# Shaping a nanobody against a HicB-like antitoxin

A lone tryptophan, the only one in the target sequence, sits on a helix at the binding site, with a proline-glycine loop and a set of strands nearby. The target is a HicB-like antitoxin domain protein from candidate-phylum bacteria, and the binder is a 114-residue nanobody.

Target sequence: MKKTGTAHKIYNYIAIFDPAEEGGFNVSFPAFPGCVTFGKTFEEAKGKAREVLGLWLEELFARRERIPMRKSRPIIDEVEVTVRTR

Starting nanobody: QVQLQESGGGLVQAGGSLRLSCAASGSIPSNVAMGWYRQAPGKQREFVAISYLDITVYAGSVKGRFTISRDNAKNTVYLQMNSLEPEDTAVYYCNVWQNNKFYWGQGTQVTVSA

Folding the sequences together gives this model.
Amino acid sequence: MKKTGTAHKIYNYIAIFDPAEEGGFNVSFPAFPGCVTFGKTFEEAKGKAREVLGLWLEELFARRERIPMRKSRPIIDEVEVTVRTR
Amino acid sequence: QVQLQESGGGLVQAGGSLRLSCAASGSIPSNVAMGWYRQAPGKQREFVAISYLDITVYAGSVKGRFTISRDNAKNTVYLQMNSLEPEDTAVYYCNVWQNNKFYWGQGTQVTVSA
């Protein structure tokens, strides 16, 4: 009986979900410029984000390219300022 | 504002080939993503291929049959479609990702008859 183990590694990257003018969400990944997709709802956009990121990472692995990795999660927040306008 | 114009669609028999072109009218930086999506009647618009710099990525359903290529000097992206199947029948849209949004072309119809 042949045993084959497949090593899987979990990858976590920030995805940005921007509401689109036509409805739904545009999805981008800051770590991977060009890795983008779209979904009609937030739930659909999450599924398509996972799909496109997986395909993107598989292509990078096939090309033996460096995959950016972080030790800690970034904090994304809003910074409010008041400026004088003309 | 960038405008995109697709061409090269048409009617083809199953097993045949078509080459789609998408020319951009505005200036497009060489380091932005351009790609192809498609939409069959009554279905969601679905991802087909993306080209970004030297990286190309394909949907599983078209990998090995379709090839995206890009001529940055002409601001043009191409989709070579081989071994076409009736399930590839759709309106094919070109896009560019710029300024955190997609800019879409008007689409070109591809019809694959059995």

All structures and binding outcomes here are computed predictions, not measurements. Numbering runs sequentially along each chain and follows no antibody scheme. Residues belong to the binder unless marked as the target's.

At the start, CDR2 surrounds the target's Trp56 with Ile50, Tyr52, Ile55 and Val57. Ala33 of CDR1 rests on the target's Gly34, while Trp97 and Phe102 of CDR3 lie on the strands. Each new design is made from, and compared with, the best so far, called the working design.

## Y52L and V57F

What consequence do Y52L and V57F have for binding? Predicted binding becomes far weaker, and both are dropped.

In CDR2, Tyr52 lies against the target's Pro33, Gly34 and Trp56, and Val57 against its Leu55, Trp56 and Glu59. The variant cannot be placed reliably, so the effects of a lost ring and added bulk remain unresolved.

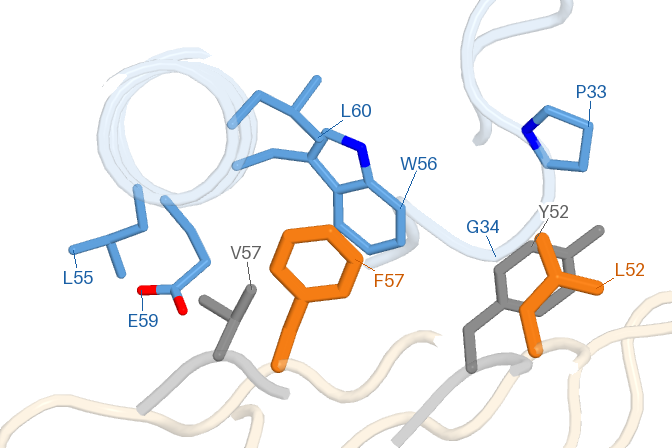
Y52L and V57F, with old side chains gray, new ones orange, and target residues including Pro33, Trp56 and Glu59 blue. These views use one predicted model apiece and draw its polar contacts as dashes; the text follows the consensus of the predictions, so the two can differ.

## A33K and W97Y

What happens to binding if we go with A33K and W97Y? It is predicted to weaken, so neither stays.

Lys33 reaches beyond the target's Gly34 to its Val36. Tyr97 keeps tryptophan's contact with the target's Val36 but loses its Asn26. The smaller ring may cover the strands less well, or lysine may crowd the loop.

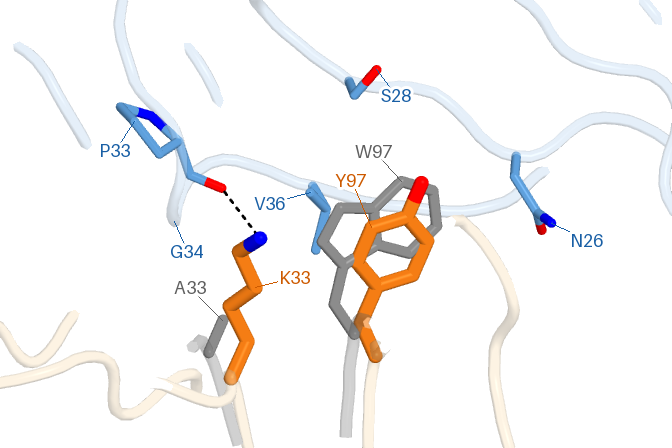
A33K and W97Y beside the target's Asn26, Gly34 and Val36.

## D54W and F102Q

Do D54W and F102Q weaken or strengthen the binder's grip? They weaken the modelled grip and are set aside.

Trp54 in CDR2 trades a salt bridge with the target's Arg63 for packing and a hydrogen bond with its Glu65. Gln102 hydrogen-bonds to the target's Asn26 but gives up packing on its Val36 and Thr37. Either loss could outweigh the new bonds.

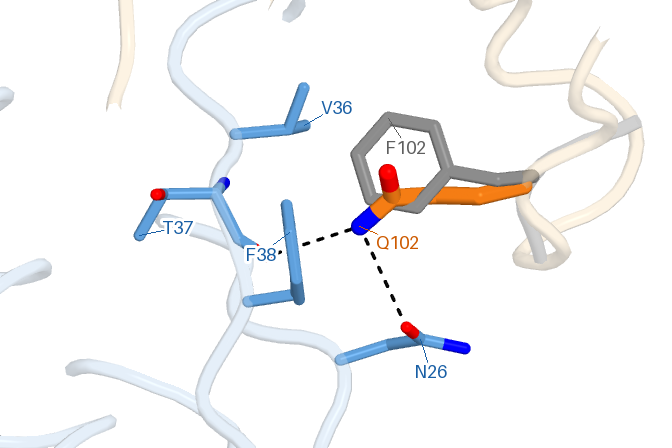
F102Q with the target's Asn26, Val36, Thr37 and Phe38.

## Y52I

Does Y52I make this a weaker binder? Yes, it is predicted to be weaker, and tyrosine stays.

Isoleucine still meets the target's Pro33, Gly34 and Trp56, and framework Tyr37 even gains a hydrogen bond to the backbone of the target's Val36. Shape is a plausible explanation: a broad ring may cover this patch better than a branched chain.

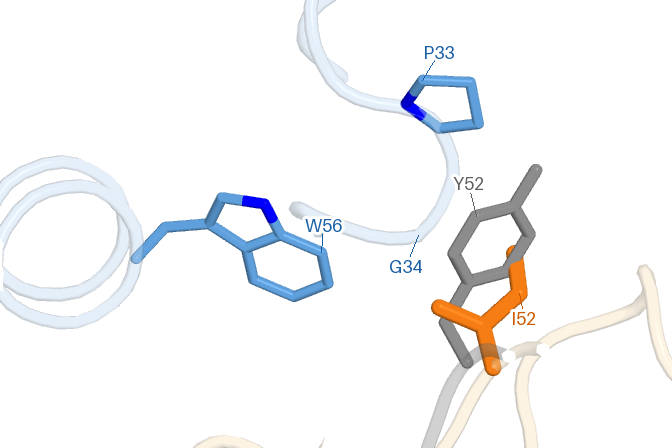
Y52I with the target's Pro33, Gly34 and Trp56.

## Y52F and V57K

What do Y52F and V57K mean for binding? Computed binding becomes much weaker, and both are discarded.

No dependable complex emerges. Phenylalanine removes only a hydroxyl, whereas lysine puts a charge where valine meets the target's nonpolar Leu55 and Trp56. Burying that charge could be costly, but neither change is tested alone.

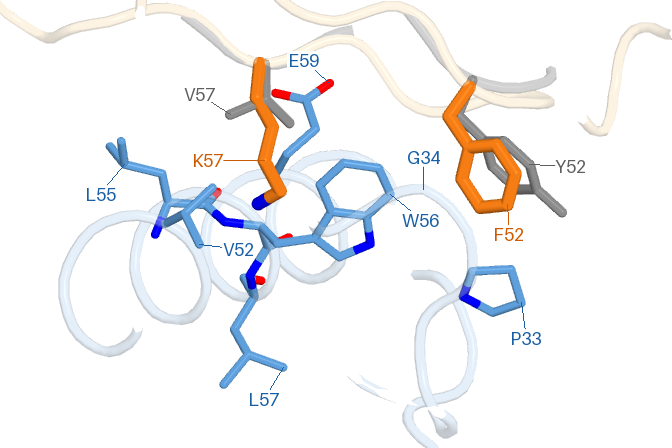
Y52F and V57K, overlaid on the working design's pose, near the target's Pro33, Leu55 and Trp56.

## Y52G, V57L and F102Y

What happens if we go with Y52G, V57L and F102Y? Predicted binding gets far weaker, leaving the working design as it is.

The binder's placement is too uncertain to read contacts. Glycine removes the ring facing the target's Pro33 and Trp56, which plausibly hurts, though the other changes may contribute.

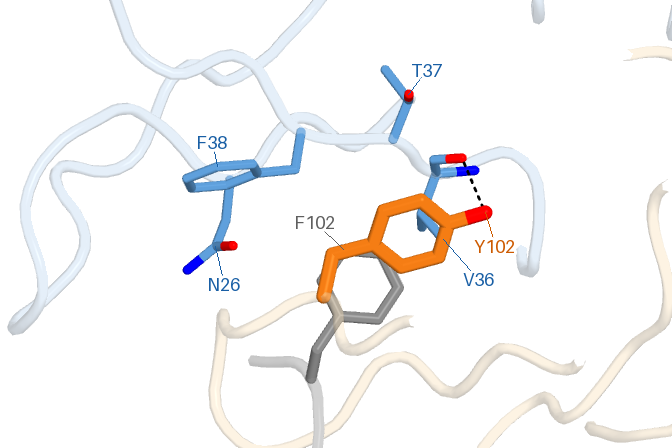
F102Y beside the target's Asn26, Val36, Thr37 and Phe38.

## A33Q, D54G and W97Y

Do A33Q, D54G and W97Y loosen or tighten the grip? They are predicted to loosen it, and none is kept.

Gln33 extends to the target's Val36, and Tyr97 shifts from the target's Asn26 to its Ser28. Gly54 retains the backbone hydrogen bond to the target's Arg63 but has no charge for the salt bridge. Any of these could be responsible.

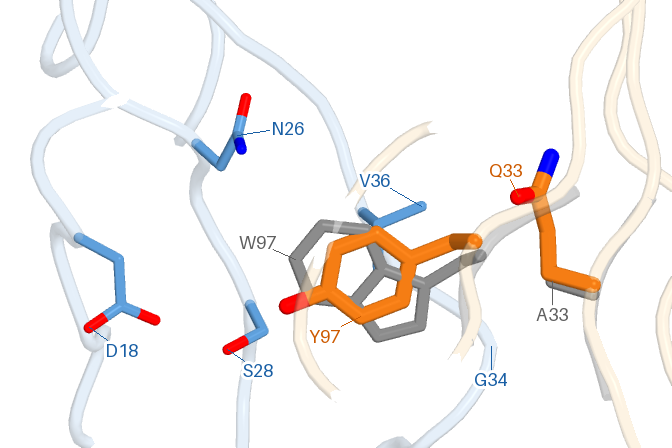
A33Q and W97Y among the target's Asn26, Ser28, Gly34 and Val36.

## V57I and N100R

Do V57I and N100R make this a weaker binder? No, a stronger one in the prediction, and both enter the working design.

Ile57 meets the target's Leu55, Trp56 and Glu59 as valine does, with a little more nonpolar surface. In CDR3, Asn100 only grazes the target's Asn26, whereas Arg100 lies against its Ile16 and forms a salt bridge with its Asp18. Fuller packing, charge pairing or both may help.

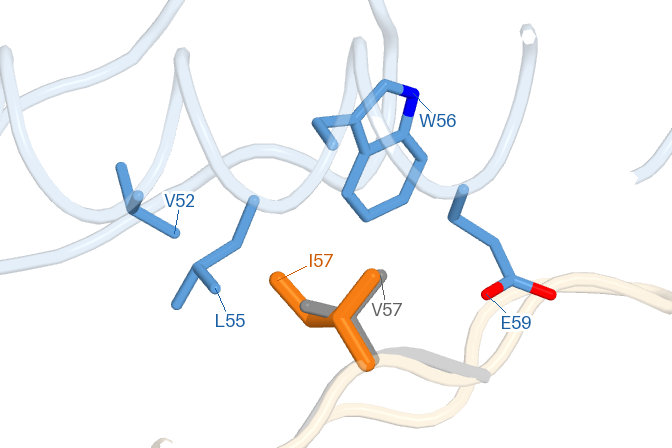
V57I with the target's Val52, Leu55, Trp56 and Glu59.

## T56K

What consequence does T56K have for binding? Essentially none is predicted, so threonine stays.

Thr56 in CDR2 only brushes the target's Glu59 and Arg63. Lysine likewise skims that glutamate without forming a salt bridge, suggesting a peripheral position. Elsewhere, Lys101 loses its salt bridge to the target's Glu21.

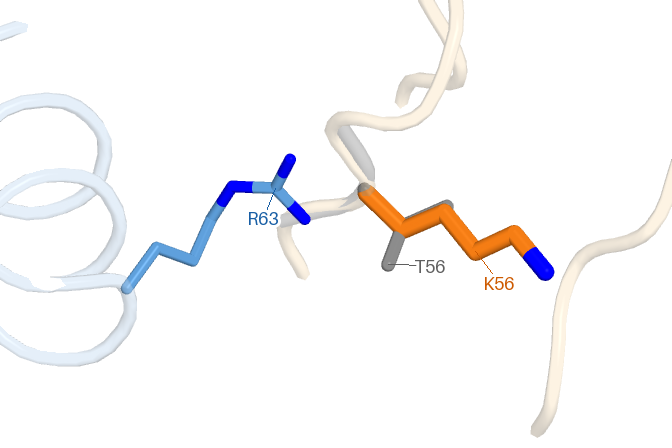
T56K near the target's Arg63.

## A33S, I50L and T56K

What happens to binding with A33S, I50L and T56K? It improves in the model, and all three are carried forward.

Ser33 stays against the target's Gly34 and adds a hydrogen bond to its backbone. Ile50, by now resting on the target's Val36, becomes a leucine with only glancing contacts, and Arg100 leaves the target's Ile16. Since T56K alone is neutral, the gain probably involves the other changes. Serine's new bond is an attractive explanation, though not an isolated one.

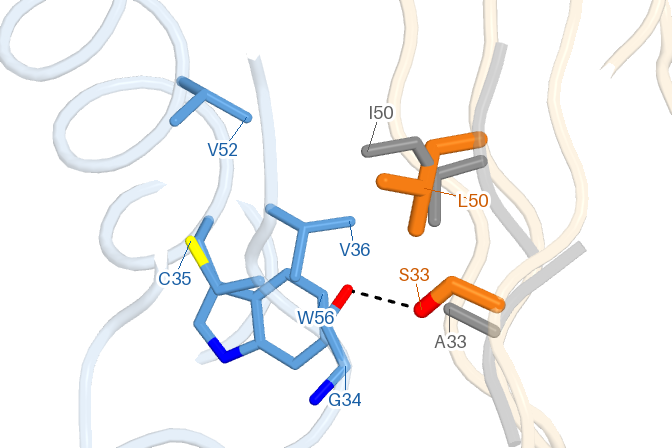
A33S and I50L with the target's Gly34, Val36 and Trp56.

## F102L

Does F102L weaken or strengthen the grip? It strengthens the predicted grip and joins the working design.

Phenylalanine spreads over the target's Asn26, Val36, Thr37 and Phe38. Leucine keeps the threonine contact and makes a backbone hydrogen bond to the asparagine. Framework Phe47 gains the target's Val52 and Lys101 its Asn26, while Tyr37 and Arg45 leave its Phe38 and Lys101 loses the bridge to its Glu21. The smaller side chain may let the whole binder settle more favorably.

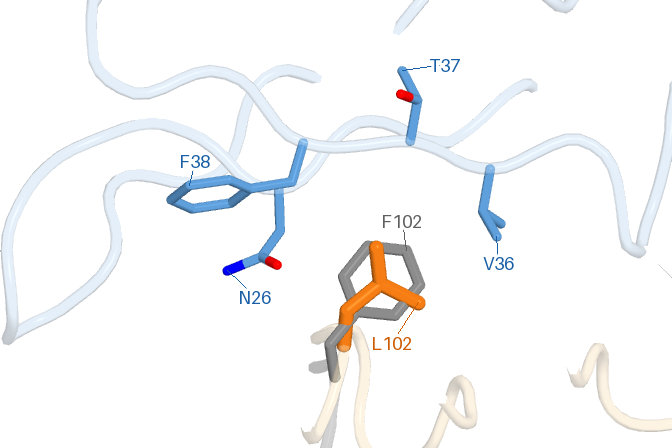
F102L among the target's Asn26, Val36, Thr37 and Phe38.

## S33A, W97Y and R100N

Is the binder weaker with S33A, W97Y and R100N? Yes, it is expected to be, and the changes are dropped.

The reversions remove the hydrogen bond to the target's Gly34 and the salt bridge to its Asp18. Tyr97 keeps the target's Ser28 and Val36 but loses its Asn26 and Val27. Leu102 also loses its backbone bond, so no single cause stands out.

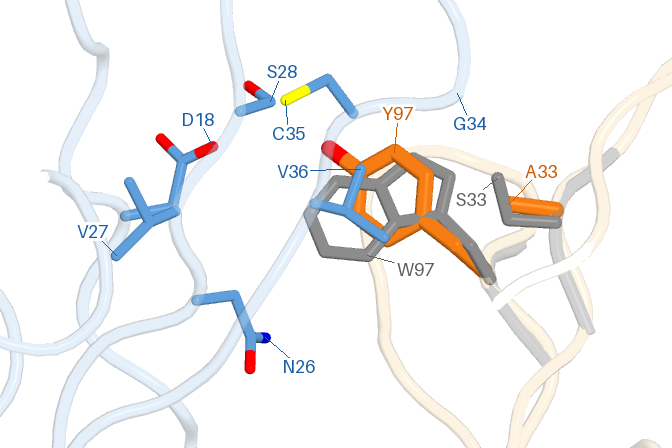
S33A and W97Y near the target's Asn26, Val27, Ser28, Gly34 and Val36.

## Y52W

What does Y52W do to binding? Predicted binding is about the same, and tyrosine remains.

Tryptophan covers the same Pro33, Gly34 and Trp56 of the target. Framework Gln44 gains a hydrogen bond to the target's Lys48, and Leu50 meets its Trp56, without evident benefit. Another large aromatic ring appears to serve equally well.

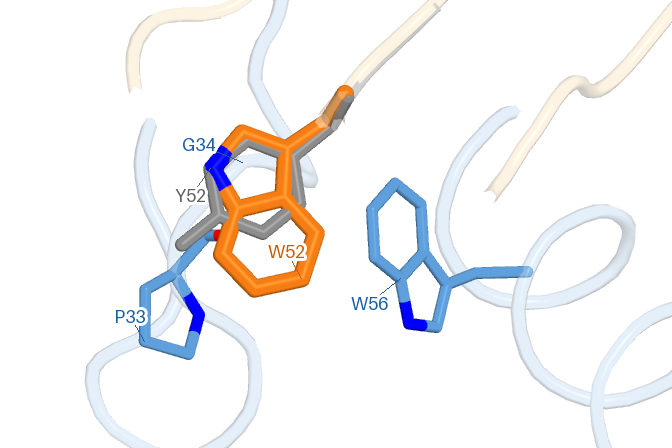
Y52W beside the target's Pro33, Gly34 and Trp56.

## Y52Q and I57G

What happens if we go with Y52Q and I57G? Modelled binding gets much weaker, and neither is retained.

There is no trustworthy bound arrangement to inspect. Tyr52 and Ile57 both touch the target's Trp56, so making one flexible and polar while deleting the other's side chain probably strips away nonpolar packing there.

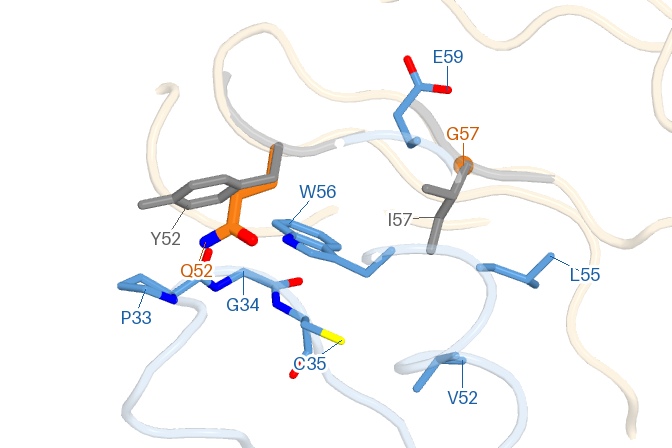
Y52Q and I57G, overlaid on the working design's pose, near the target's Pro33, Leu55 and Trp56.

## S33M and Y52W

Do S33M and Y52W weaken or strengthen the grip? They weaken the computed grip, so the working design stands.

Trp52 keeps tyrosine's partners. Met33 reaches the target's Val36 but forfeits the hydrogen bond to its Gly34, and Leu102 loses its bond to the target's Asn26. Because Y52W alone is neutral, methionine is the likely cause, perhaps being too bulky beside the loop.

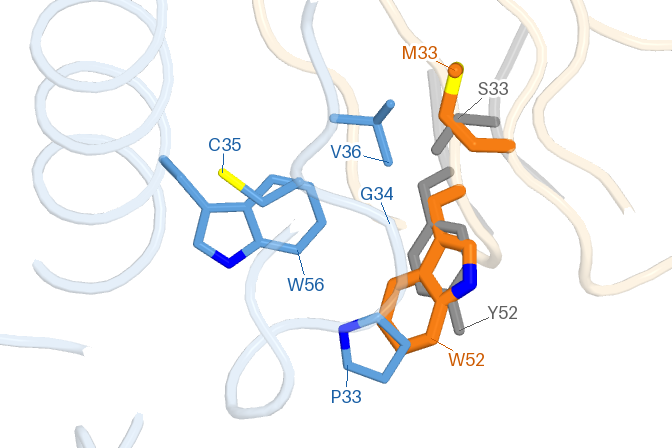
S33M and Y52W with the target's Pro33, Gly34, Val36 and Trp56.

## Y52H and L102R

Do Y52H and L102R make this a weaker binder? Yes, far weaker by prediction, and both are rejected.

His52 keeps tyrosine's partners and hydrogen-bonds to the backbone of the target's Pro33. Arg102 leaves the target's Thr37 but meets its Asn26 and Phe38 and forms a salt bridge with its Glu22. Phe47, Trp97 and Lys101 lose some packing, yet the contacts do not explain so large a drop.

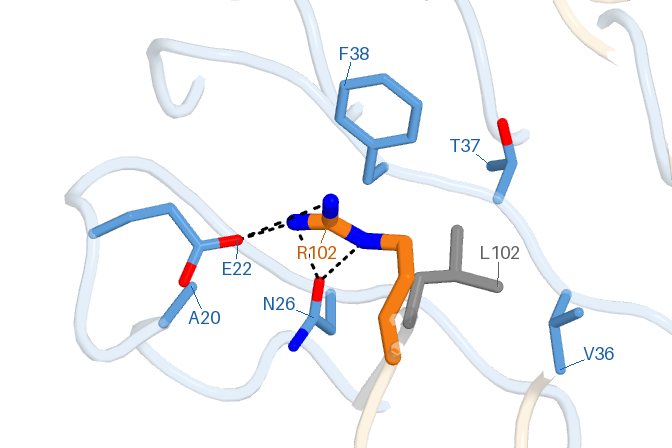
L102R with the target's Glu22, Asn26, Thr37 and Phe38.

## Y58N and L102A

What consequence do Y58N and L102A have? Predicted binding becomes weaker, and neither is adopted.

Position 58 in CDR2 hardly reaches the target's Leu55 with either side chain. Ala102 loses both the packing against the target's Thr37 and the backbone bond to its Asn26. Alanine may be too small, although Y58N could also contribute.

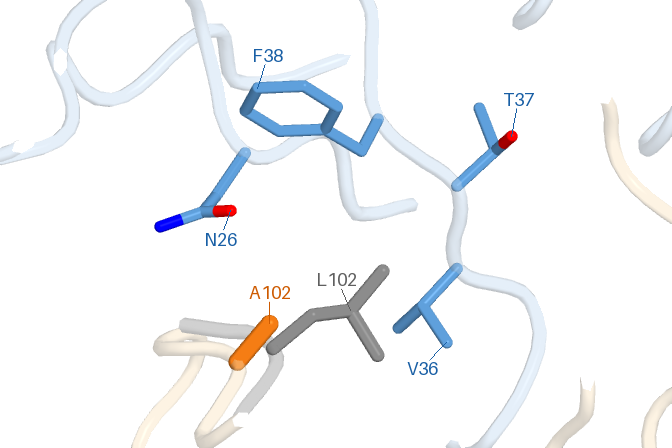
L102A near the target's Asn26, Val36, Thr37 and Phe38.

## W97I and R100K

What happens to binding with W97I and R100K? It is expected to weaken, so both are left behind.

Ile97 holds the target's Asn26 and Val36 but not its Val27 or Ser28. Lys100, though still positive, exchanges the salt bridge with the target's Asp18 for a backbone bond to its Asn26. Reduced strand coverage and the lost charge pair may both matter.

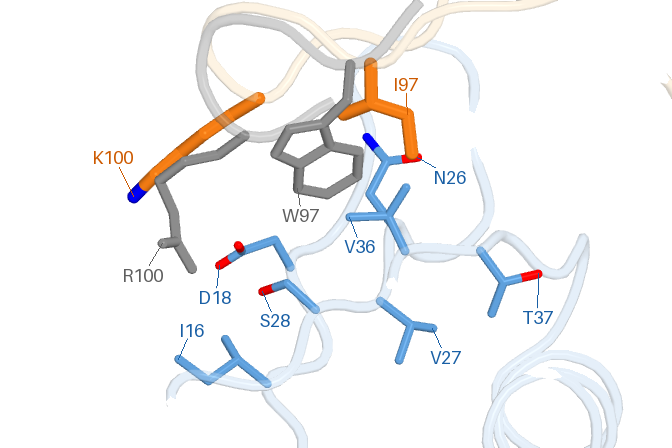
W97I and R100K with the target's Asp18, Asn26, Ser28 and Val36.

## D54E and I55L

Do D54E and I55L weaken or strengthen the grip? Neither; the predicted grip is essentially unchanged, and the working design stands.

Glu54 keeps the backbone bond to the target's Arg63, losing the salt bridge but also the close approach to its like-charged Glu65. Leu55 extends from the target's Trp56 to its Leu60 and Arg63, while Phe47 leaves its Val52. Gains and losses may cancel.

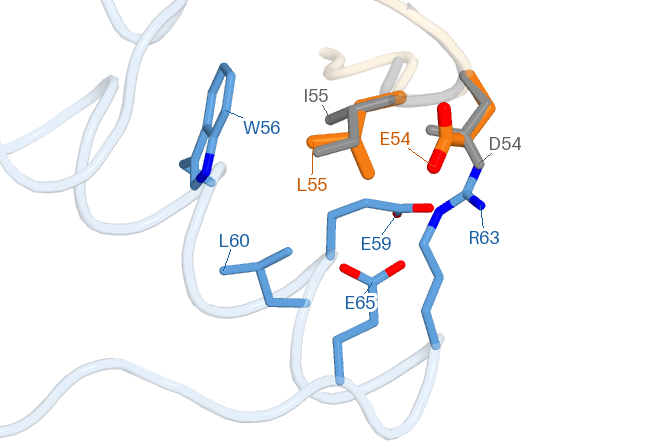
D54E and I55L beside the target's Trp56, Leu60, Arg63 and Glu65.

## What this target wants from a binder

The best design carries A33S, I50L, T56K, V57I, N100R and F102L. It is predicted to bind far better than the start, with a confidently modelled interface.

Final sequence: QVQLQESGGGLVQAGGSLRLSCAASGSIPSNVSMGWYRQAPGKQREFVALSYLDIKIYAGSVKGRFTISRDNAKNTVYLQMNSLEPEDTAVYYCNVWQNRKLYWGQGTQVTVSA

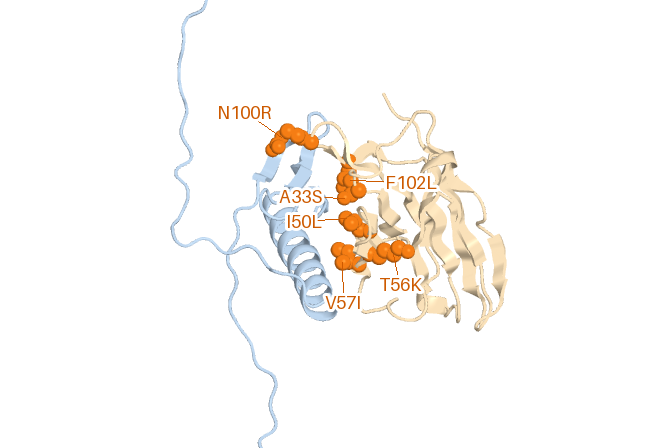
The final complex, with the target pale blue, the binder pale orange and side chains that differ from the start as orange spheres.

Around the target's Trp56 and the nearby loop, the predictions favor tyrosine or tryptophan at binder position 52, isoleucine or leucine at 55, and a branched nonpolar residue such as isoleucine at 57. Position 33 does best small, with serine able to bond to the loop's backbone. Position 56 accepts threonine or lysine, and the salt bridge at 54 appears dispensable, at least alongside I55L.

On the strands, they favor tryptophan at 97, arginine at 100 facing the target's Asp18, and leucine at 102, the only improvement shown by a single change. The framework completes the modelled interface: Gln44, Arg45 and Phe47 lie along the helix, while Tyr37 and Trp104 meet the target's Thr37 and Phe38.

The predictions disfavor long side chains at 33, smaller ones at 52 or 97, and polar, charged or very small ones at 102, though most of this evidence comes from combined changes. Above all, they caution against disturbing 52 and 57 together, since every design that does so loses a reliable predicted fit.